# Designing a nanobody against a Paenibacillaceae thioesterase domain protein

The target is a thioesterase domain-containing protein from Paenibacillaceae.

Target sequence: MNMPLDWEAYAQKLEQSVRGTFWEELGAKLVSLSEDKVMISLEAEDRHLNHIGILHGGVHASLLDNVMGLAAMIARPNDRIVTTNLNVHYVAPLKKGTNYAVGEVLHLSRKIVTTQGRLYSEEGGVGSFGTGSYRLI

Starting nanobody, numbered sequentially rather than by an antibody scheme: QVQLQESGGGLVQAGGSLRLSCAASGTISDIEIMGWYRQAPGKEREFVATIFFSVAKSYADSVKGRFTISRDNAKNTVYLQMNSLKPEDTAVYYCAVYGPEDLLKQYWGQGTQVTVSS

Modelled complex:
């Protein structure tokens, strides 16, 4: 993807557009946009943890859906999309502090964007990964 | 398959500096994360620093402000600039990457010894 000189402006527009939404409540931040991959971060706090003190499984899913959905939106910038499937595999616990999710498009069809994502600890360990499908509406 | 070549270790006096390098080769076009880890005698291996792509960097608390991770994407090489070295930094330093085709498989270097004398 040919990244324009004003990637910071794109990030600012995204942050403005998500005010008052689940994205803002979750606390996710856009970190990087490249030709084929998107990265977001979460500074995980106590409110993101489950009762045993590790990152809630729903937070894993939320980060993966957000990062994969954003990858789909970038691939189809003139369309509205909705999530139609989200599959998540949890492979290691994650904890408070910074976590990074990466999403990318696997396949583009006329009405469906198929994606893959992974969620990492800041130490480089994989906590979860998954696939997502997004339908143009 | 990914192969890792580490260099730059050695003996240095406290307060000194070293720069470690780790070159990754093989099937490497999509490596997202490169990192440095260290193991002191009698201790478990511990996180030192990671770099995601070439933009997001993370450091262990014990090295913040003293160590800097960087990456040369053209060479698929990660660097660790270590300043203000302390005897507590003495360890074998390992680099590691995830391979581009296997989300769960980490590849490790052989390690390079860093020894900081007081």
């Amino acid at each position: 993807m040919n990244m324009p000189l004003d990637w910071e402006a794109y990030a600012q527009k995204l942050e403005q557009s998500v005010r008052g939404t689940f994205w803002e409540e979750l606390g996710a931040k856009l970190v990087s946009l490249s030709e084929d991959k998107v990265m977001i971060s979460l500074e995980a706090e106590d409110r993101h943890l489950n009762h045993i003190g590790i990152l809630h499984g729903g937070v894993h899913a939320s980060l993966l859906d957000n990062v994969m959905g954003l990858a789909a939106m970038i691939a189809r910038p003139n369309d509205r999309i909705v999530t139609t499937n989200l599959n998540v595999h949890y492979v290691a616990p994650l904890k408070k502090g910074t976590n990074y999710a990466v999403g990318e498009v696997l396949h583009l069809s006329r009405k469906i964007v198929t994606t893959q994502g992974r969620l990492y600890s800041e130490e480089g360990g994989v906590g979860s990964f998954g696939t997502g499908s997004y339908r143009l509406i | 398959q990914v192969q890792l070549q580490e260099s730059g270790g050695g003996l240095v006096q406290a307060g000194g500096s070293l720069r470690l390098s780790c070159a990754a080769s093989g099937t490497i076009s999509d490596i997202e994360i490169m990192g440095w880890y260290r193991q002191a005698p009698g201790k478990e291996r511990e996180f030192v620093a990671t770099i995601f792509f070439s933009v997001a960097k993370s450091y262990a608390d014990s090295v913040k402000g003293r160590f800097t991770i960087s990456r040369d994407n053209a060479k698929n090489t990660v660097y660790l600039q270590m300043n203000s070295l302390k005897p507590e930094d003495t360890a074998v330093y390992y680099c590691a990457v995830y391979g581009p085709e296997d989300l769960l498989k980490q590849y490790w270097g052989q390690g390079t010894q860093v020894t900081v004398s007081s």

All structures and binding effects here are model predictions, so experiments could show something different.

## CDR1 and CDR2 against the target's strands

The first mutant changes the nanobody's glutamate 32 to isoleucine, threonine 50 to asparagine, phenylalanine 52 to arginine and leucine 103 to tryptophan. Predicted affinity falls far below that of the starting design, our baseline. In that baseline, Glu32 forms salt bridges with target Lys37 and Arg118, Thr50 hydrogen-bonds to the backbone of target Glu122, Phe52 rests on target Met39, Tyr100, Tyr120 and Glu122, and Leu103 meets target Arg118 and Phe129. The model cannot place the mutant reliably, and no single mutation can be blamed.

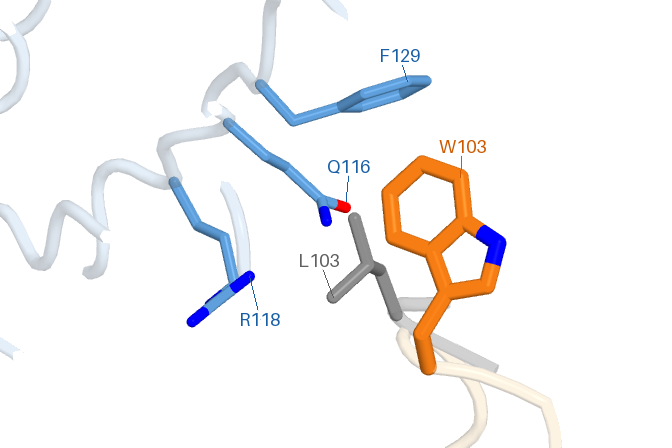
Leucine 103 to tryptophan, overlaid on the baseline pose near target Gln116, Arg118 and Phe129, with the old side chain gray, the new one orange and target residues blue. In every panel, a dashed line is a polar contact in that particular model; the description keeps to bonds found in a majority of the models.

Glutamate 32 to isoleucine on its own is likely a setback. Ile32, in CDR1, lies against target Lys37, Val102 and Tyr120, but it cannot make the two salt bridges or glutamate's hydrogen bond to that tyrosine. A new hydrogen bond from the backbone of nanobody Asp102 to target Arg118 apparently does not make up the difference.

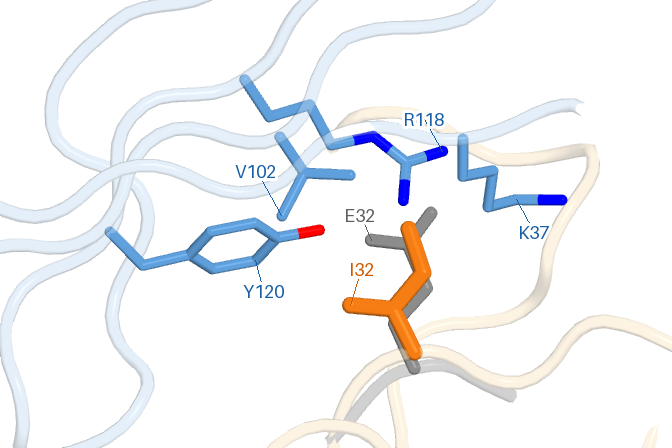
Glutamate 32 to isoleucine, with target Lys37, Val102, Arg118 and Tyr120.

The outcome of phenylalanine 53 to tryptophan with serine 54 to asparagine, both in CDR2, is a predicted gain in binding. Phe53 covers target Lys37, Met39 and Val102, and the larger indole keeps these while reaching target Ser32 and Val38. Position 54 has no lasting contact before or after, so broader packing on the strands is a plausible cause, though neither mutation is tested alone. Both enter the baseline.

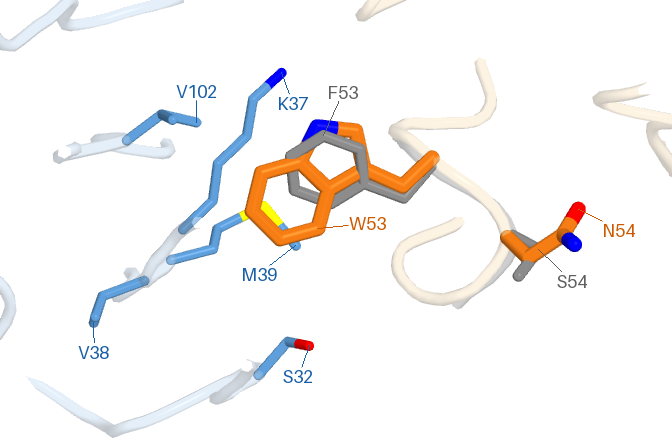
Phenylalanine 53 to tryptophan and serine 54 to asparagine, with target Ser32, Lys37, Val38, Met39 and Val102.

## The target's Glu122 to Val126 loop and neighboring strands

Per the model, lysine 57 to tryptophan with tyrosine 98 to leucine probably lowers affinity sharply. Lys57 only grazes target Tyr100, while Tyr98, in CDR3, lies across target Gly124, Gly125 and Val126. With no dependable structure for the mutant complex, the contacts cannot explain the loss.

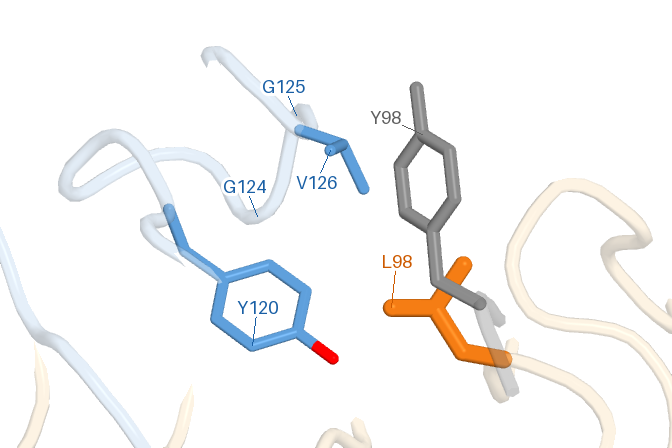
Tyrosine 98 to leucine, with target Tyr120, Gly124, Gly125 and Val126.

Next come glutamate 32 to aspartate, phenylalanine 52 to arginine, valine 55 to isoleucine and tyrosine 98 to threonine. Predicted affinity is greatly diminished versus the baseline, and no convincing binding mode emerges. Aspartate keeps the charge but shortens its reach, threonine removes the ring over the target's loop, and arginine puts a charge where Phe52 meets target Met39 and Tyr120. Any of these could hurt. Val55 makes only glancing contact to begin with.

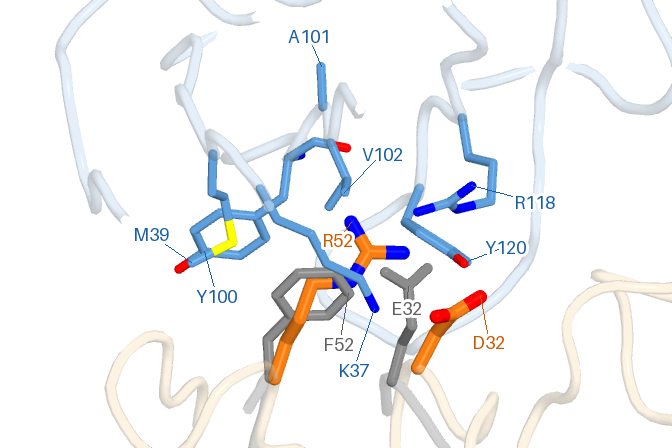
Phenylalanine 52 to arginine and glutamate 32 to aspartate, overlaid on the baseline pose near target Lys37, Met39, Arg118 and Tyr120.

Glutamate 32 to tryptophan is likely a step backward. The indole packs against target Val102, Glu104, Arg118 and Tyr120, but glutamate's salt bridges and hydrogen bond disappear, as does the hydrogen bond from nanobody Ser58 to target Tyr100. Extra packing seems a poor trade for those polar contacts.

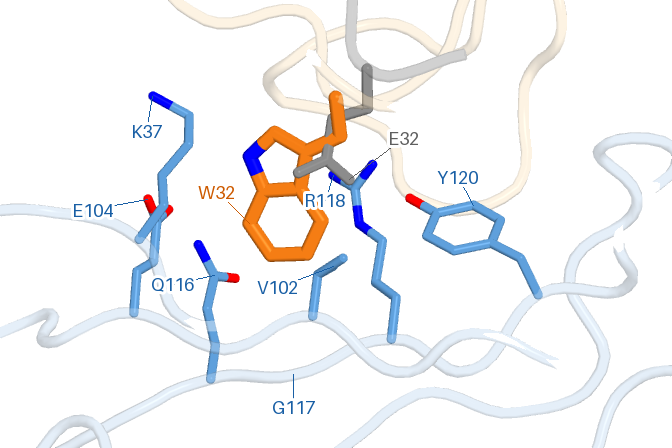
Glutamate 32 to tryptophan, with target Lys37, Val102, Glu104, Arg118 and Tyr120.

Combining isoleucine 33 to valine, phenylalanine 52 to leucine, serine 58 to aspartate and tyrosine 98 to arginine results in a large predicted loss of binding. Ser58 hydrogen-bonds to target Tyr100 and Glu122, whereas Asp58 puts a negative charge beside target Glu122 and Glu123, which suggests repulsion. Val33 also loses touch with target Gly124, and Arg98 covers less of the loop despite hydrogen-bonding to its backbone. Leu52 still reaches target Met39 and Tyr120. The damage may well be shared.

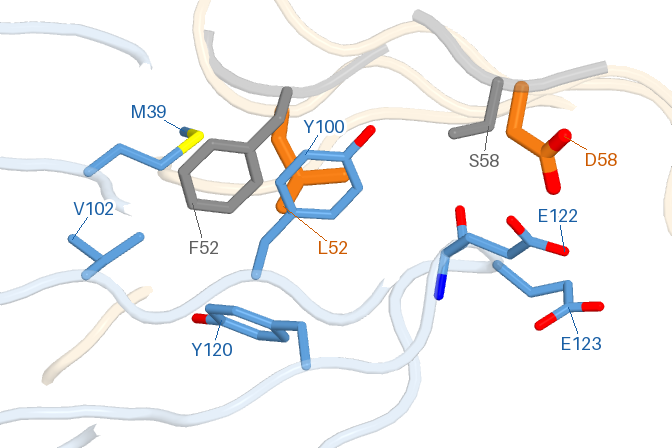
Phenylalanine 52 to leucine and serine 58 to aspartate, with target Met39, Tyr100, Tyr120, Glu122 and Glu123.

According to the model, threonine 50 to glutamine probably lowers affinity a great deal. Thr50 bonds to the backbone of target Glu122 and sits against target Glu123, and this one mutation leaves the binding geometry uncertain. Glutamine can form hydrogen bonds too, so the trouble may be its length in a spot suited to a short side chain.

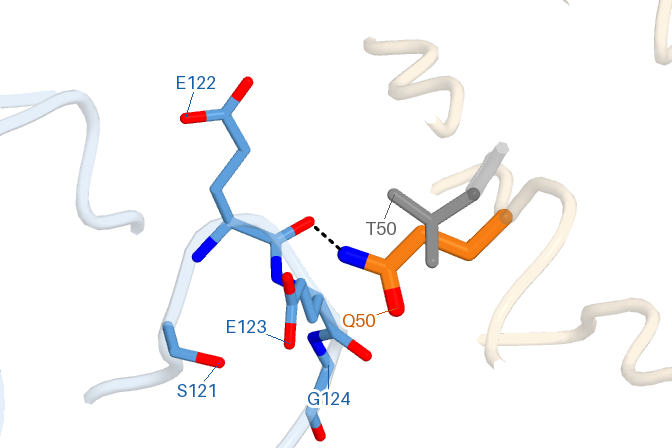
Threonine 50 to glutamine, with target Ser121, Glu122, Glu123 and Gly124.

With glutamate 32 to proline, tryptophan 53 to glycine, valine 55 to alanine and leucine 103 to phenylalanine, computed affinity drops far below the baseline. Pro32 has no salt bridges and only brushes target Tyr120. Gly53 gives up the indole's broad footprint for a faint touch on target Met39, and Ala55 makes no regular contact. Phe103 keeps leucine's partners, target Arg118 and Phe129, so the stripped contacts at positions 32 and 53 look the likelier causes.

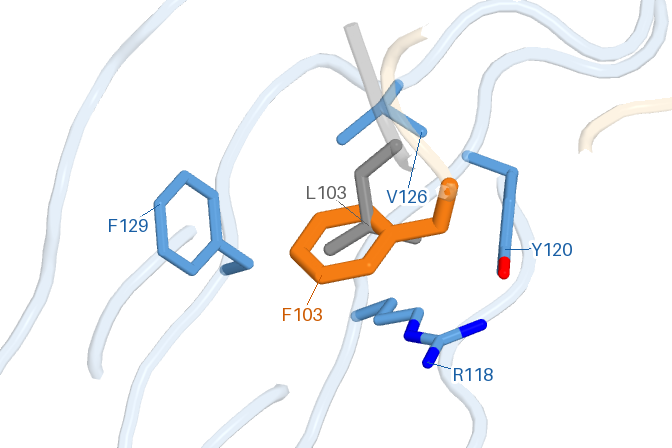
Leucine 103 to phenylalanine, with target Arg118, Tyr120, Val126 and Phe129.

## CDR2 around target Tyr100 and Glu122

Serine 58 to asparagine is likely an improvement. Asn58 loses serine's hydrogen bond to target Glu122 but still lies against that residue. It also keeps the hydrogen bond to target Tyr100 and now packs against the tyrosine too. The amide seems to offer a little more contact surface without the charge that the similarly sized aspartate brings to this acidic loop. Asn58 joins the baseline.

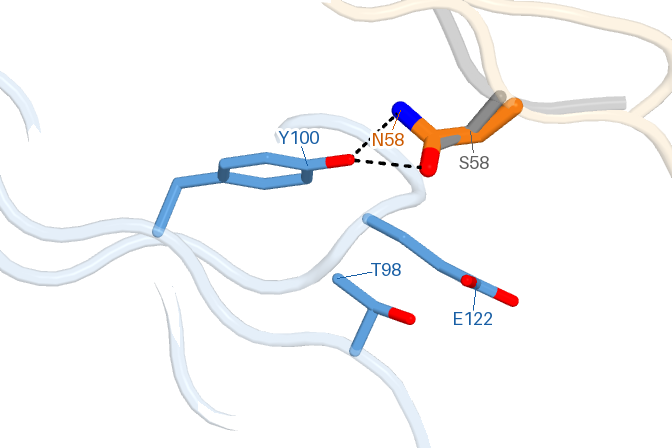
Serine 58 to asparagine, with target Thr98, Tyr100 and Glu122.

The outcome of phenylalanine 52 to tyrosine, valine 55 to isoleucine, proline 100 to alanine and leucine 103 to isoleucine is a predicted loss of binding. Tyr52 keeps the ring's contacts and adds hydrogen bonds to the backbone of target Ser121, Glu122 and Gly124, while Ile103 keeps leucine's partners. Ile55 loosens against target Ser32, and Ala100 loses proline's light touch on target Lys37 and Arg118. These contacts do not clearly explain the result, a reminder that extra hydrogen bonds need not make a better design.

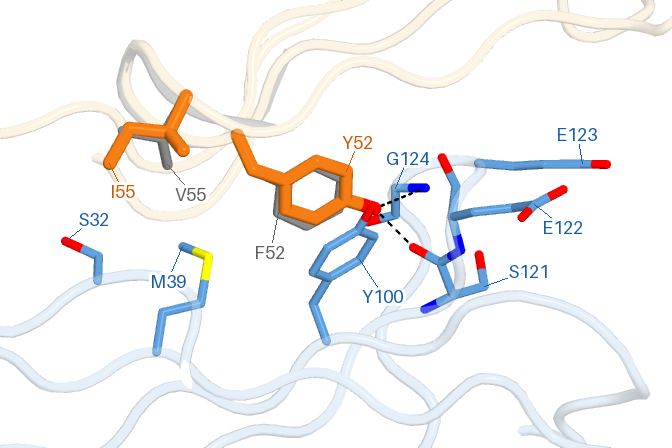
Phenylalanine 52 to tyrosine and valine 55 to isoleucine, with target Ser32, Met39, Tyr100, Ser121, Glu122 and Gly124.

## CDR3 at the target's glycines, and CDR1 alongside

Per the model, tyrosine 98 to tryptophan probably leaves affinity about the same. Tyr98 rests on target Gly124 and Gly125, whereas Trp98 touches only the former and hydrogen-bonds to its backbone. The exchange appears even, and the baseline keeps tyrosine.

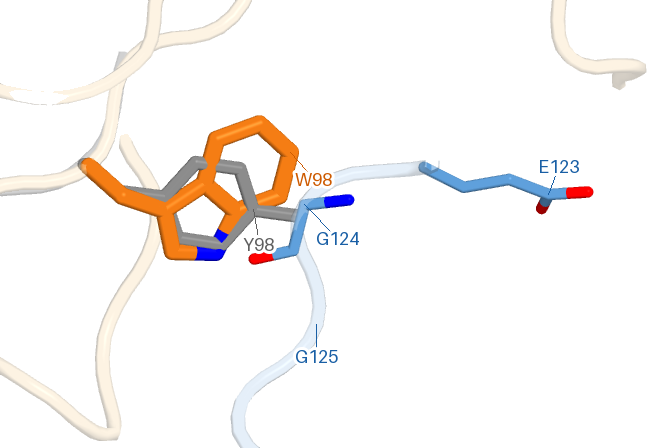
Tyrosine 98 to tryptophan, with target Glu123, Gly124 and Gly125.

Another mutant combines aspartate 30 to histidine, glutamate 32 to arginine, tyrosine 98 to phenylalanine and leucine 103 to phenylalanine. Its predicted affinity is much diminished versus the baseline, and the model settles on no clear complex. Reversing the charge at position 32 would set an arginine against target Lys37 and Arg118. Repulsion is a reasonable suspect, but the other mutations could contribute.

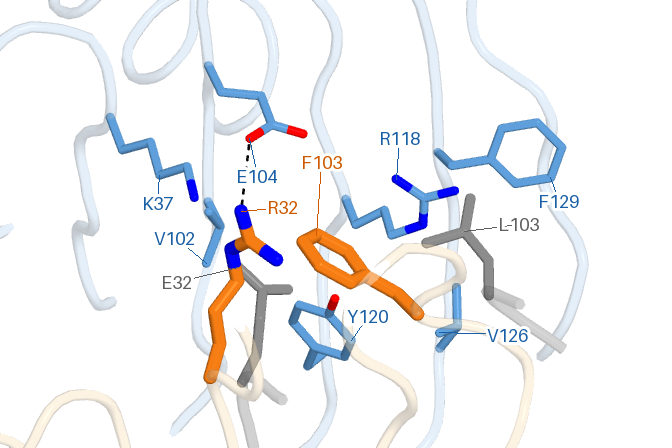
Glutamate 32 to arginine and leucine 103 to phenylalanine, with target Lys37, Arg118, Tyr120 and Phe129.

Glutamate 32 to isoleucine with tyrosine 98 to leucine is likely a wash. Ile32 gives up the salt bridges and hydrogen bond, touching only target Val102, and Leu98 keeps target Gly124 but loses Gly125. The contacts do not explain why this pair holds level when Ile32 alone sets the starting design back, and the value of Glu32 may depend on its surroundings. Neither mutation is kept.

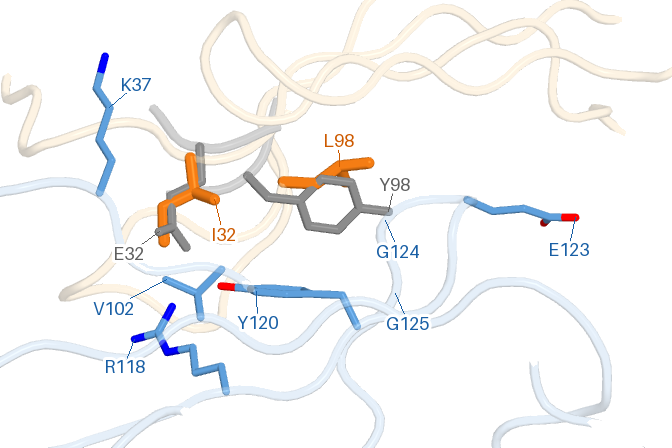
Glutamate 32 to isoleucine and tyrosine 98 to leucine, with target Lys37, Val102, Arg118, Gly124 and Gly125.

Together, serine 29 to arginine, aspartate 30 to isoleucine, tyrosine 98 to tryptophan and glutamate 101 to proline yield a predicted gain in binding. Trp98 lies on the same target glycines as tyrosine, and the other new residues make no persistent contact. Elsewhere, nanobody Leu104 gains packing with target Phe129, and nanobody Glu32 gains packing with target Tyr120 while losing its salt bridge to target Lys37.

Since Trp98 alone is neutral, the gain presumably needs at least one of the other mutations. Proline might stiffen CDR3, or a more positive nanobody might suit the target's acidic loop, but the contacts establish neither idea. All four mutations pass into the baseline.

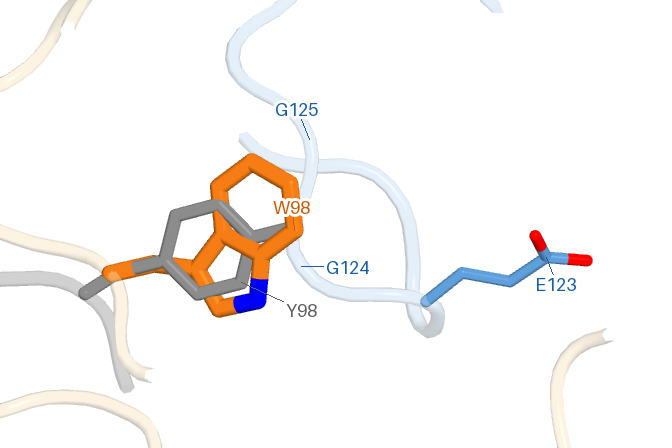
Tyrosine 98 to tryptophan in the combined mutant, with target Glu123, Gly124 and Gly125.

## The target surface from Tyr120 to Phe129

In the model, glutamate 32 to glycine, phenylalanine 52 to aspartate, asparagine 58 to lysine and glycine 99 to glutamate probably lower affinity severely. No trustworthy bound structure results, so we can only reason from the baseline. Glycine cannot bridge to target Arg118, aspartate replaces a well-packed ring with a negative charge near target Glu122, lysine replaces the amide bonded to target Tyr100, and glutamate adds bulk beside target Tyr120.

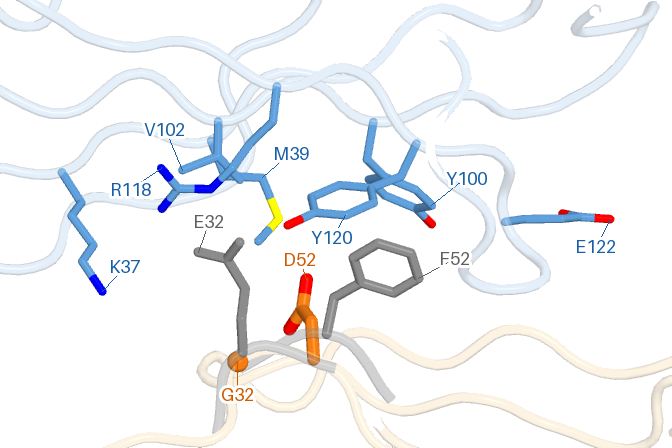
Phenylalanine 52 to aspartate and glutamate 32 to glycine, overlaid on the baseline pose near target Met39, Tyr100, Arg118, Tyr120 and Glu122.

With leucine 104 to valine, predicted affinity is diminished versus the baseline. Leu104, in CDR3, spans a hydrophobic patch formed by target Val91, Val126 and Phe129. Valine no longer reaches target Val126, and neighboring nanobody Leu103 loses contact with target Arg118. The patch seems to reward length as well as hydrophobicity, and leucine stays.

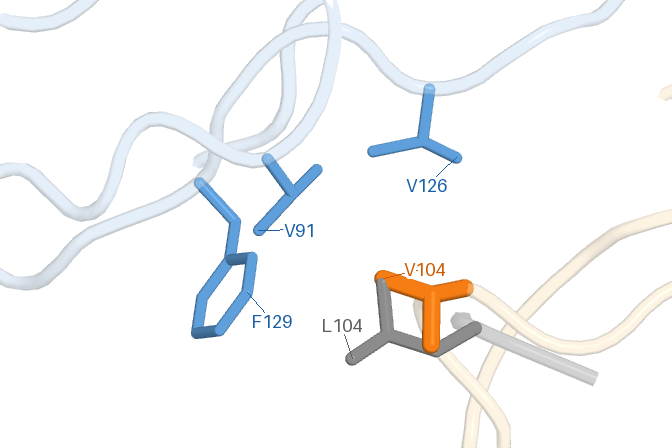
Leucine 104 to valine, with target Val91, Val126 and Phe129.

## The whole interface

The best design carries Arg29, Ile30, Trp53, Asn54, Asn58, Trp98 and Pro101. It is predicted to bind far better than the starting nanobody, and the model is confident of its interface.

Final sequence: QVQLQESGGGLVQAGGSLRLSCAASGTIRIIEIMGWYRQAPGKEREFVATIFWNVAKNYADSVKGRFTISRDNAKNTVYLQMNSLKPEDTAVYYCAVWGPPDLLKQYWGQGTQVTVSS

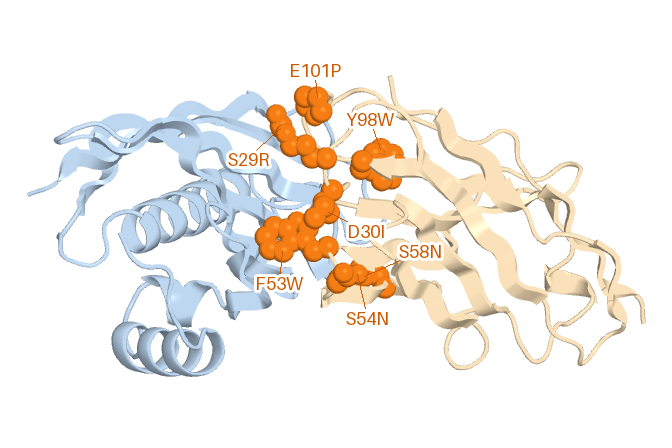
The final complex, with the target pale blue, the nanobody pale orange and side chains that differ from the start as orange spheres.

On the target's strands, the predictions favor aromatic packing from CDR2: Phe52 against target Met39, Tyr100 and Tyr120, and Trp53, introduced with Asn54, spread over the surface around target Ser32, Lys37, Met39 and Val102. They generally prefer glutamate at nanobody position 32, paired with target Arg118 and Tyr120, although isoleucine is tolerated in one combination.

Beside target Glu122 and Glu123, they favor compact, neutral polar side chains, namely Thr50 and Asn58, with the nanobody's framework Tyr37 and Phe47 also holding that loop. Nanobody position 98, over the target's glycines, accepts tyrosine or tryptophan about equally. Around target Val126 and Phe129, the favored design keeps hydrophobic Leu103 and Leu104.

The predictions argue most directly against glutamine at nanobody position 50, valine at 104, and a lone switch to isoleucine or tryptophan at 32. Charges at 52 or 58, arginine at 32 and glycine at 53 also look worth avoiding, though that evidence comes only from mutants with several mutations at once.